A proline, set between an aspartate and an arginine in a highly charged loop, was the landmark of the binding site on the target, a bacterial NUDIX hydrolase.

Target sequence: MTARKKFCYDYPRPAVTVDIVVLTREEKPRVLLIRRKQDPFAGKWAIPGGFVNMDEDLESAARRELQEETGVQAGQLEQLHTFGDPNRDPRGRTISVAYITRVDADQVQPKAADDAAEVGWHSLSRPPALAFDHAKILACARQRLQEKEKTGS

Starting minibinder, 73 residues: MKYIQFDQKEVKKDPELREEYRNYSAYWTLYNYYEGLLTKEQALEFLKSIGIEDPEEFFAKTDEEEVYNFFFN

Modelled complex:
Amino acid sequence: MTARKKFCYDYPRPAVTVDIVVLTREEKPRVLLIRRKQDPFAGKWAIPGGFVNMDEDLESAARRELQEETGVQAGQLEQLHTFGDPNRDPRGRTISVAYITRVDADQVQPKAADDAAEVGWHSLSRPPALAFDHAKILACARQRLQEKEKTGS
Amino acid sequence: MKYIQFDQKEVKKDPELREEYRNYSAYWTLYNYYEGLLTKEQALEFLKSIGIEDPEEFFAKTDEEEVYNFFFN
């Protein structure tokens, strides 16, 4: 049976993606980024993520995309925020559910998947230029950390 | 409205589908521009990001009527 390559609609429908902010537990956290191999934003750094499949829930999609792109198996995932600006993605109308998790850097060995040019740890406070609206996602993650520091959570 | 969702795994494997997706993304970008959701600078950045060779030329050659016809005709 030939897999369908595209789906045409008479009525627009947003797609859902997930993005996973992986931070180290260091005093100055680092964030795990991948360098995109494909357009849009080929050669740009991005937060690991991708489209949610029809037969999986959001957390399962987040774990799958993180593992597929970086080899990292996340522990606890916390939803960070949902990003749905109509203009955020040149590919079409997308809504991203962002997740956040903390890891000990010495306990994970990130490895770029075949469809990523490289993977690496970057400064959370001074990240490289990012694809899509991922700078807004990281700003949200920084704010979440500041809130937890104030409350001790 | 002519709204299309492309299978991302198939786009990776099929150069012809990948080119169709690039063209669709270019029209979607300009649709957002004409709807007031992007500035011209942002639209040009998106066109560059999806691999349009000459974003200024594409922008200049593709007016509002053409974009709306693409999606609504």
């Amino acid at each position: 049976m030939t897999a369908r390559k595209k789906f045409c609609y008479d009525y627009p429908r947003p797609a859902v993606t997930v993005d996973i902010v992986v931070l180290t537990r260091e005093e100055k956290p680092r964030v795990l980024l991948i360098r995109r191999k494909q357009d849009p934003f080929a050669g740009k750094w991005a937060i690991p993520g991708g489209f949610v499949n029809m037969d999986e829930d959001l957390e399962s999609a987040a774990r799958r995309e993180l593992q597929e792109e970086t080899g990292v198996q996340a522990g606890q995932l916390e939803q960070l925020h949902t990003f749905g600006d109509p203009n955020r993605d040149p590919r079409g109308r997308t809504i991203s559910v962002a997740y956040i998790t903390r890891v000990d850097a010495d306990q994970v060995q990130p490895k770029a998947a075949d469809d990523a040019a490289e993977v690496g740890w970057h400064s959370l406070s001074r990240p490289p230029a990012l694809a899509f609206d991922h700078a807004k996602i990281l700003a949200c993650a920084r704010q979440r950390l500041q809130e937890k520091e104030k409350t001790g959570s | 409205m002519k709204y299309i969702q492309f299978d991302q795994k198939e786009v990776k494997k099929d150069p012809e589908l990948r080119e169709e997706y690039r063209n669709y993304s270019a029209y979607w970008t300009l649709y957002n521009y004409y709807e007031g959701l992007l500035t011209k600078e942002q639209a040009l950045e998106f066109l560059k990001s999806i691999g349009i060779e000459d974003p200024e030329e594409f922008f200049a050659k593709t007016d509002e009527e053409e974009v709306y016809n693409f999606f609504f005709n």

The binder's helices surrounded that proline, target Pro90, while its first strand paired with a target strand. All structures and effects described here were computed, and none was confirmed by experiment.

## Step 1: Positions 20, 29 and 46

In p.Glu20Met + p.Thr29Val + p.Phe46Ile, the glutamate had formed a salt bridge with target Lys6, the threonine had grazed target Pro90, and the phenylalanine had rested on target Phe41 and Pro90. Predicted binding showed a large loss relative to the starting design. No reliable pose emerged; removing both a charge pair and an aromatic ring may have cost too much.

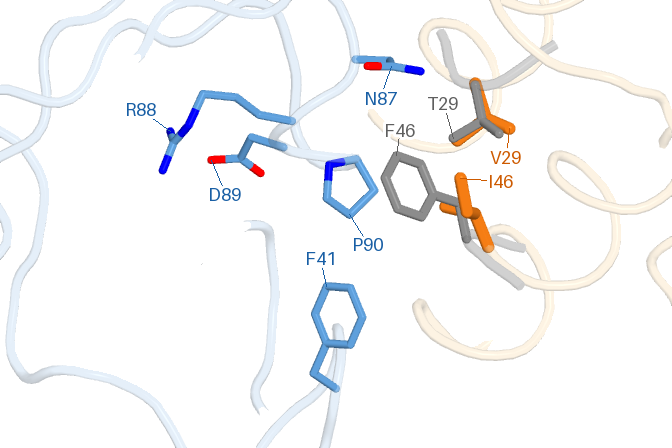
Edits p.Phe46Ile + p.Thr29Val, with old side chains gray, new ones orange and target residues, including Phe41 and Pro90, blue. The close-ups each come from a single predicted structure, whose polar contacts are dashed; a bond that most other predictions lack is treated as absent in the text.

## Step 2: Positions 1 and 4

Before p.Met1Tyr + p.Ile4Met, the methionine touched target Pro12 and shared a backbone hydrogen bond with Asp10, while the isoleucine lay against target Lys6 and Cys8. Predicted affinity roughly matched the starting design, which was retained. The tyrosine kept target Pro12 and the new methionine Cys8; contacts gained elsewhere perhaps offset those lost.

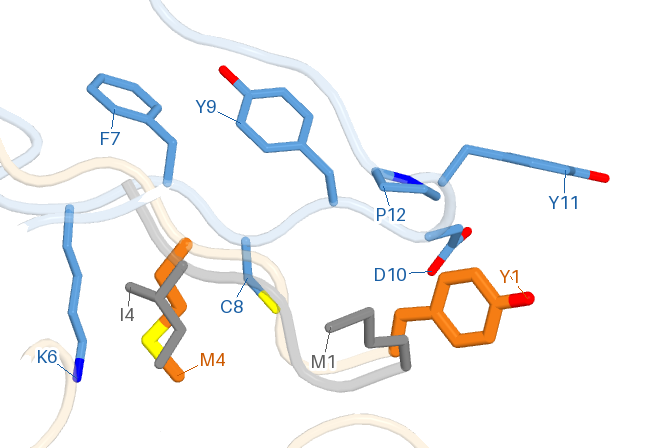
Edits p.Met1Tyr + p.Ile4Met beside target Lys6, Cys8 and Pro12.

## Step 3: Positions 21, 29 and 64

The edits p.Tyr21Phe + p.Thr29Ile + p.Glu64Ala replaced a tyrosine on target Arg91, the threonine near target Pro90 and a glutamate without a steady partner. Binding would probably have been little changed, and they were set aside. Phenylalanine still met target Arg91, suggesting a dispensable hydroxyl, and isoleucine settled against target Pro90.

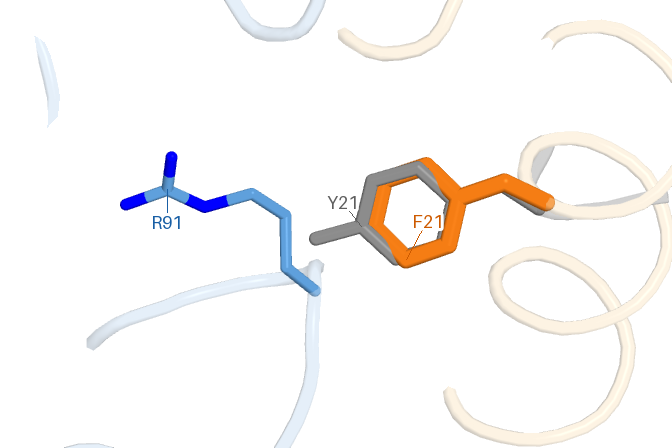
Edit p.Tyr21Phe beside target Arg91.

## Step 4: Positions 1, 3 and 49

In p.Met1Asn + p.Tyr3Gln + p.Ser49Leu, the methionine and tyrosine had both covered target Pro12, the tyrosine also hydrogen-bonding to target Arg93's backbone; the serine had held target Phe41. Calculations indicated that the edits disfavored complex formation. Leucine preserved the serine's contacts, but asparagine hardly reached the target and glutamine lost the bond to target Arg93, probably loosening the strand's end.

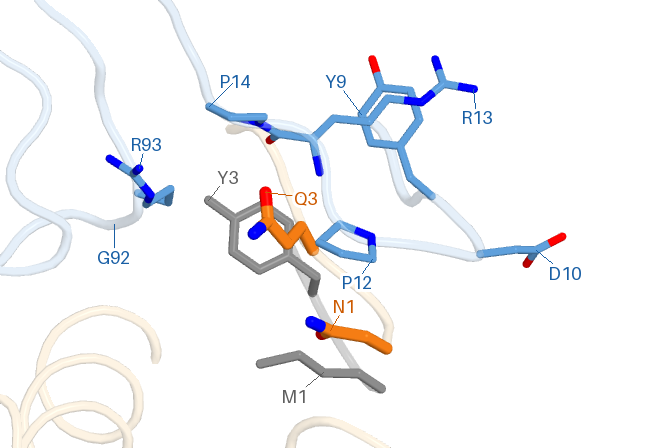
Edits p.Tyr3Gln + p.Met1Asn near target Asp10, Pro12 and Arg93.

## Step 5: Positions 12, 28 and 51

Before p.Lys12Arg + p.Trp28Phe + p.Gly51Glu, the lysine paired with target Asp115, the tryptophan lay across target Pro90, Gly92 and Arg93, and the glycine skirted target Asp39. The result for modelled binding was a loss. The binder could not be placed confidently, so repulsion between the new glutamate and target Asp39 remained only a possibility.

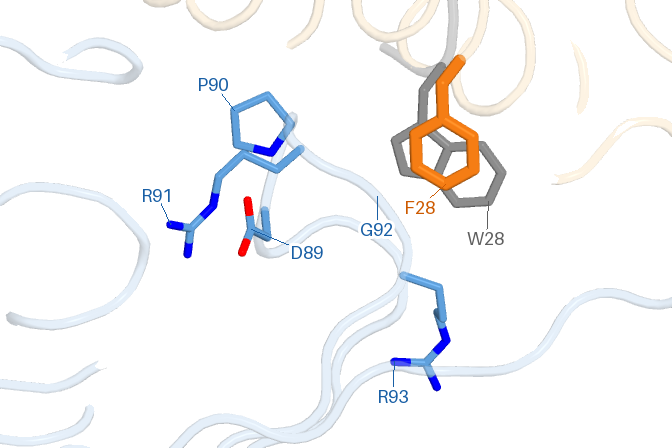
Edit p.Trp28Phe beside target Pro90, Gly92 and Arg93.

## Step 6: Positions 25 and 73

The pair p.Ser25Gln + p.Asn73Arg changed a helical serine brushing target Pro90 and Arg91, and a terminal asparagine with no lasting contact. Expected affinity stayed about level, and neither edit was kept. The longer glutamine leaned on both target residues, apparently adding contact of little value.

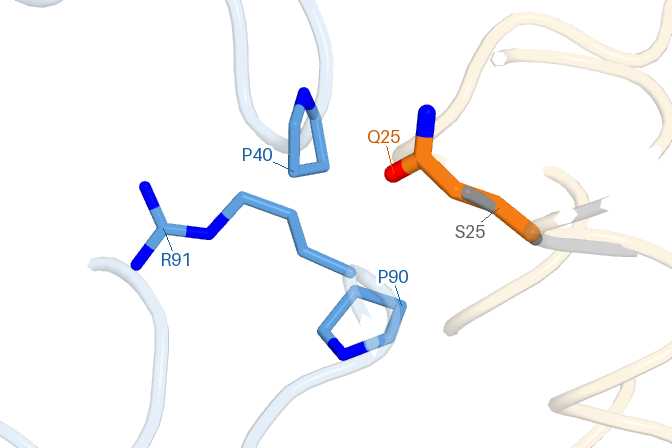
Edit p.Ser25Gln near target Pro90 and Arg91.

## Step 7: Positions 12, 25 and 28

With p.Lys12Asn + p.Ser25Leu + p.Trp28Arg, the lysine paired with target Asp115 changed alongside the serine and tryptophan facing the target's Pro90 loop. Binding would probably have been severely compromised. No dependable arrangement was found; plausibly, the salt bridge was missed and target Arg91 and Arg93 repelled the incoming arginine.

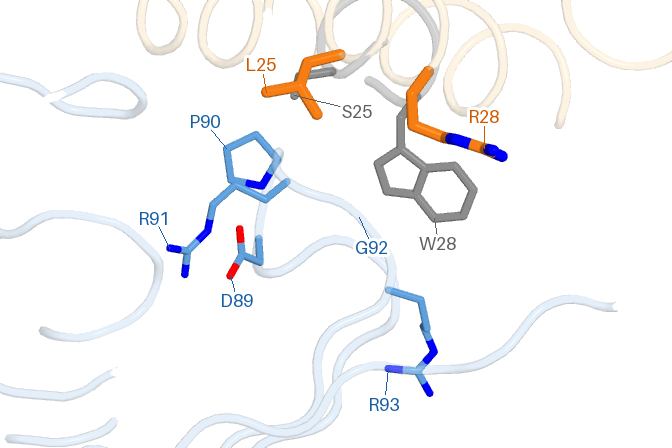
Edits p.Trp28Arg + p.Ser25Leu beside target Pro90, Arg91 and Arg93.

## Step 8: Positions 21 and 28

The edits p.Tyr21Phe + p.Trp28Tyr exchanged two rings on the binder's second helix, one on target Arg91, the other on target Pro90, Gly92 and Arg93. Calculations indicated that they favored complex formation, making this the best design so far. Binder Phe21 stayed on target Arg91, while Tyr28 touched target Gly92 and hydrogen-bonded to the Arg93 backbone. That bond was a plausible cause, since p.Tyr21Phe had appeared in a neutral variant, but neither edit was tested alone.

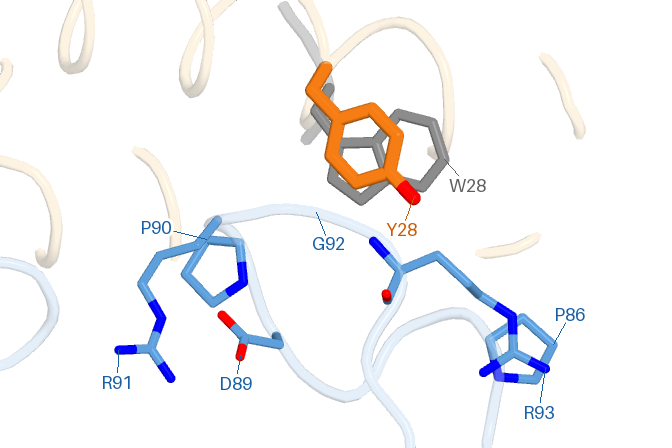
Edit p.Trp28Tyr beside target Gly92 and Arg93.

## Step 9: Positions 9, 21 and 46

In p.Lys9Gln + p.Phe21Val + p.Phe46Tyr, the lysine had lacked a steady partner, binder Phe21 had met target Arg91, and binder Phe46 had spanned target Phe41, Asn87 and Pro90. Predicted binding was near parity with the best design so far, which stood. The tyrosine added a hydrogen bond to target Asn87's backbone, perhaps balancing valine's retreat from target Arg91; glutamine made only glancing contacts.

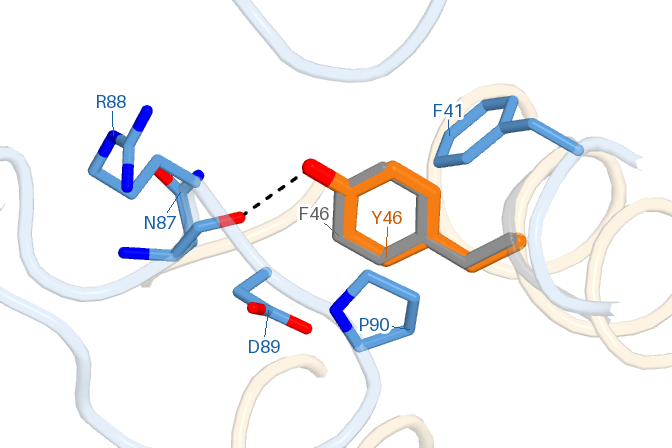
Edit p.Phe46Tyr among target Phe41, Asn87 and Pro90.

## Step 10: Positions 5 and 11

Before p.Gln5Ile + p.Val11Gln, the strand glutamine hydrogen-bonded to target Tyr9 and the Arg13 backbone, and the valine had no stable target contact. Computed affinity decreased. Isoleucine maintained backbone pairing with target Phe7, but its nonpolar side chain could make neither bond, the likely cost. The new glutamine found no target partner.

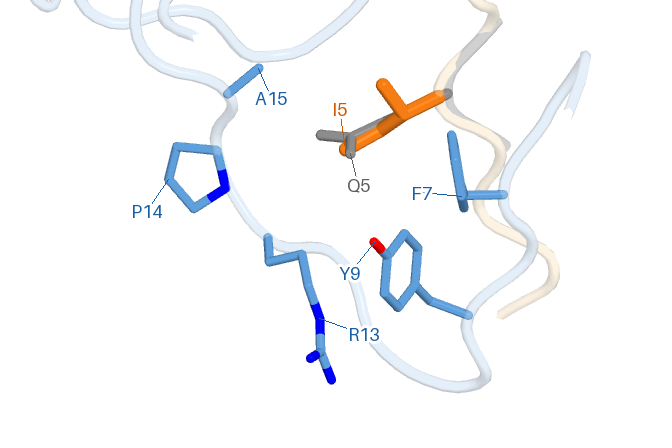
Edit p.Gln5Ile near target Phe7, Tyr9 and Arg13.

## Step 11: Positions 20 and 50

The pair p.Glu20Trp + p.Ile50Lys replaced the glutamate bridging to target Lys6 and an isoleucine nestled against target Pro40 and Pro90. Binding would probably have been greatly impaired. The pose was uncertain, but losing a salt bridge and pressing a charge against nonpolar rings were both plausible penalties.

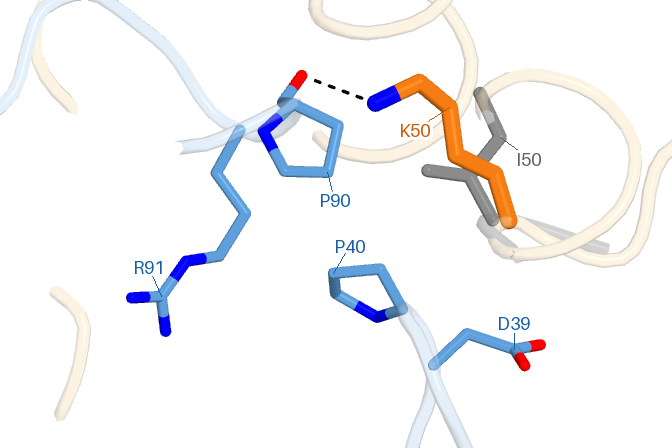
Edit p.Ile50Lys beside target Pro40 and Pro90.

## Step 12: Positions 10 and 14

Both acids altered by p.Glu10Gln + p.Asp14Glu had contacted target Lys5, the glutamate by packing and the aspartate through a salt bridge. Calculations indicated an essentially neutral effect, and the edits were dropped. Both interactions survived, suggesting that binder position 10 did not need its charge.

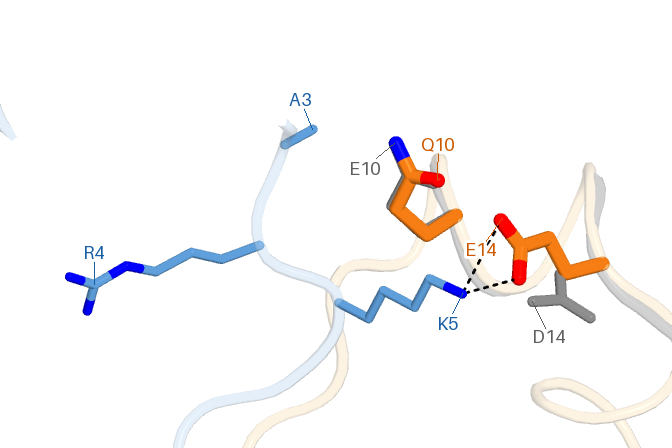
Edits p.Glu10Gln + p.Asp14Glu near target Arg4 and Lys5.

## Step 13: Positions 28 and 38

In p.Tyr28Asp + p.Leu38Ile, the tyrosine had engaged target Gly92 and Arg93, and the loop leucine target Asn87. Modelled binding showed a large loss against the best design so far. Isoleucine kept its contact, but aspartate, probably too short, scarcely reached target Gly92 and lost the backbone bond. Contacts along the binder's first strand also disappeared.

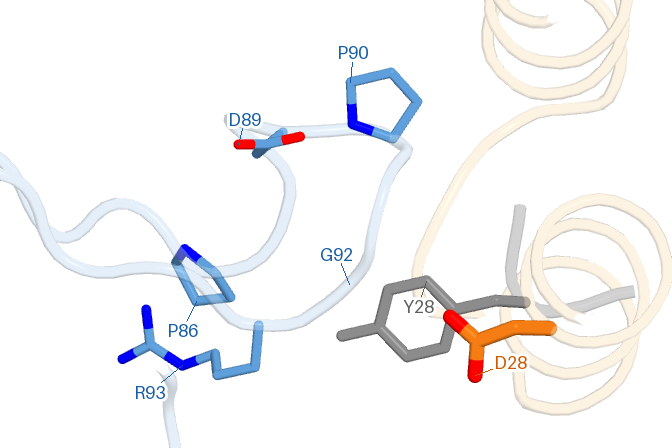
Edit p.Tyr28Asp near target Asp89, Gly92 and Arg93.

## Step 14: Positions 17, 24 and 51

Before p.Leu17Ala + p.Tyr24Arg + p.Gly51Tyr, the leucine supported target Lys5, while the tyrosine and glycine lightly touched target Arg91 and Asp39, respectively. Predicted affinity fell sharply. With no trustworthy pose, lost packing, repulsion between arginines and strain in the glycine's loop all remained candidates.

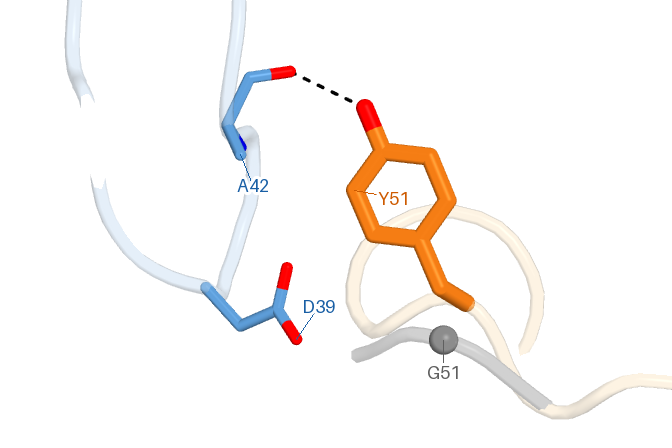
Edit p.Gly51Tyr beside target Asp39 and Ala42.

## Step 15: Positions 10, 21 and 38

The edits p.Glu10Val + p.Phe21Met + p.Leu38Ser changed residues lying against target Lys5, Arg91 and Asn87, respectively. Binding would probably have been greatly improved, and this became the best design so far. Each replacement kept its partner. Elsewhere, binder Gln8 and Asn32 gained hydrogen bonds to target Arg91 and Asn87, and binder Phe46 reached target Asp89, although binder Leu37 lost its bond to target Asn87. Flexible methionine and small serine may have made room for their neighbours, but no edit could be credited individually.

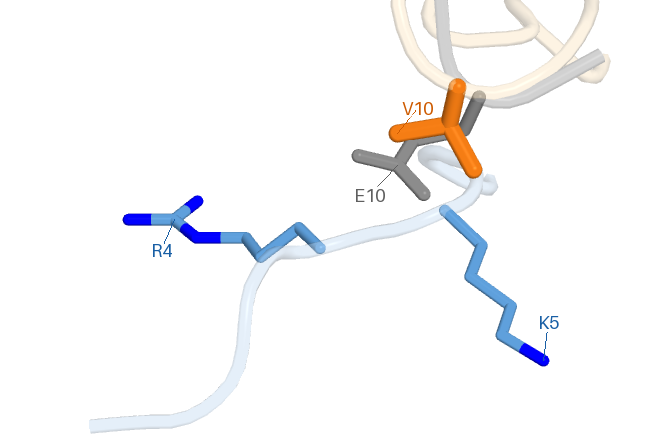
Edit p.Glu10Val beside target Arg4 and Lys5.

## Step 16: Positions 8, 38 and 46

In p.Gln8Glu + p.Ser38Leu + p.Phe46Tyr, the glutamine had touched target Phe51 and bonded to Arg91, the serine had met target Asn87, and the phenylalanine had bridged target Phe41 and the Pro90 loop. Calculations indicated that complex formation was strongly disfavored. Glutamate formed a salt bridge with target Arg91 but left Phe51; tyrosine bonded to target Asn87's backbone but left Arg88 and Asp89. Leucine still touched target Asn87, while binder Asn32 lost its bond there. The new polar contacts apparently could not repay these losses.

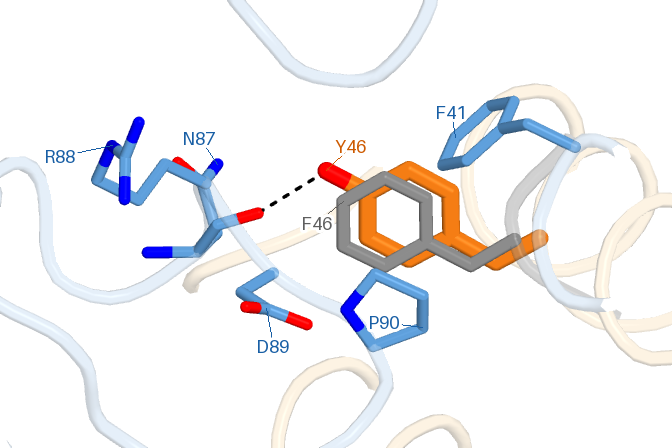
Edit p.Phe46Tyr beside target Phe41 and Asn87 through Pro90.

## What the target wanted

The best design overall came from step 15 and carried p.Glu10Val + p.Tyr21Met + p.Trp28Tyr + p.Leu38Ser, with predicted binding far better than at the start.

Final sequence: MKYIQFDQKVVKKDPELREEMRNYSAYYTLYNYYEGLSTKEQALEFLKSIGIEDPEEFFAKTDEEEVYNFFFN

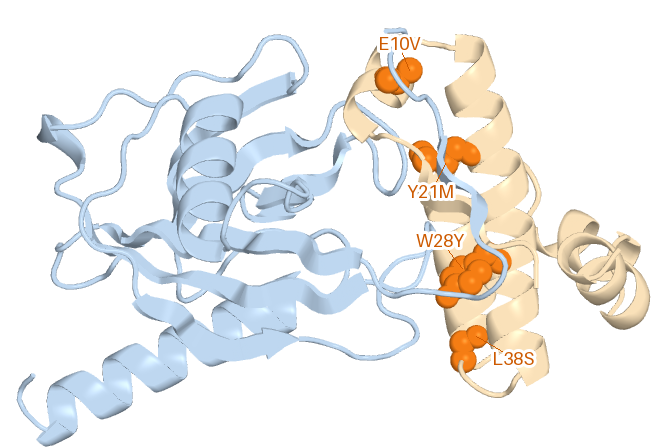
The final complex, with the target pale blue, the binder pale orange and the changed side chains as orange spheres.

The predictions favored a binder strand paired with target Phe7 and Tyr9, with binder Tyr3 and Gln5 supplying side-chain hydrogen bonds. Around the target's Pro90 loop, they favored tyrosine at binder position 28, hydrophobic Phe46 and Ile50, and neutral, polar Gln8 and Asn32. Binder Val10, Met21 and Ser38 were favored as a set, with salt bridges to target Lys5, Lys6 and Asp115 intact.

Although edits always came in groups, the predictions argued against charges at binder positions 28 and 50, a nonpolar residue at position 5, and giving up the acid at position 20.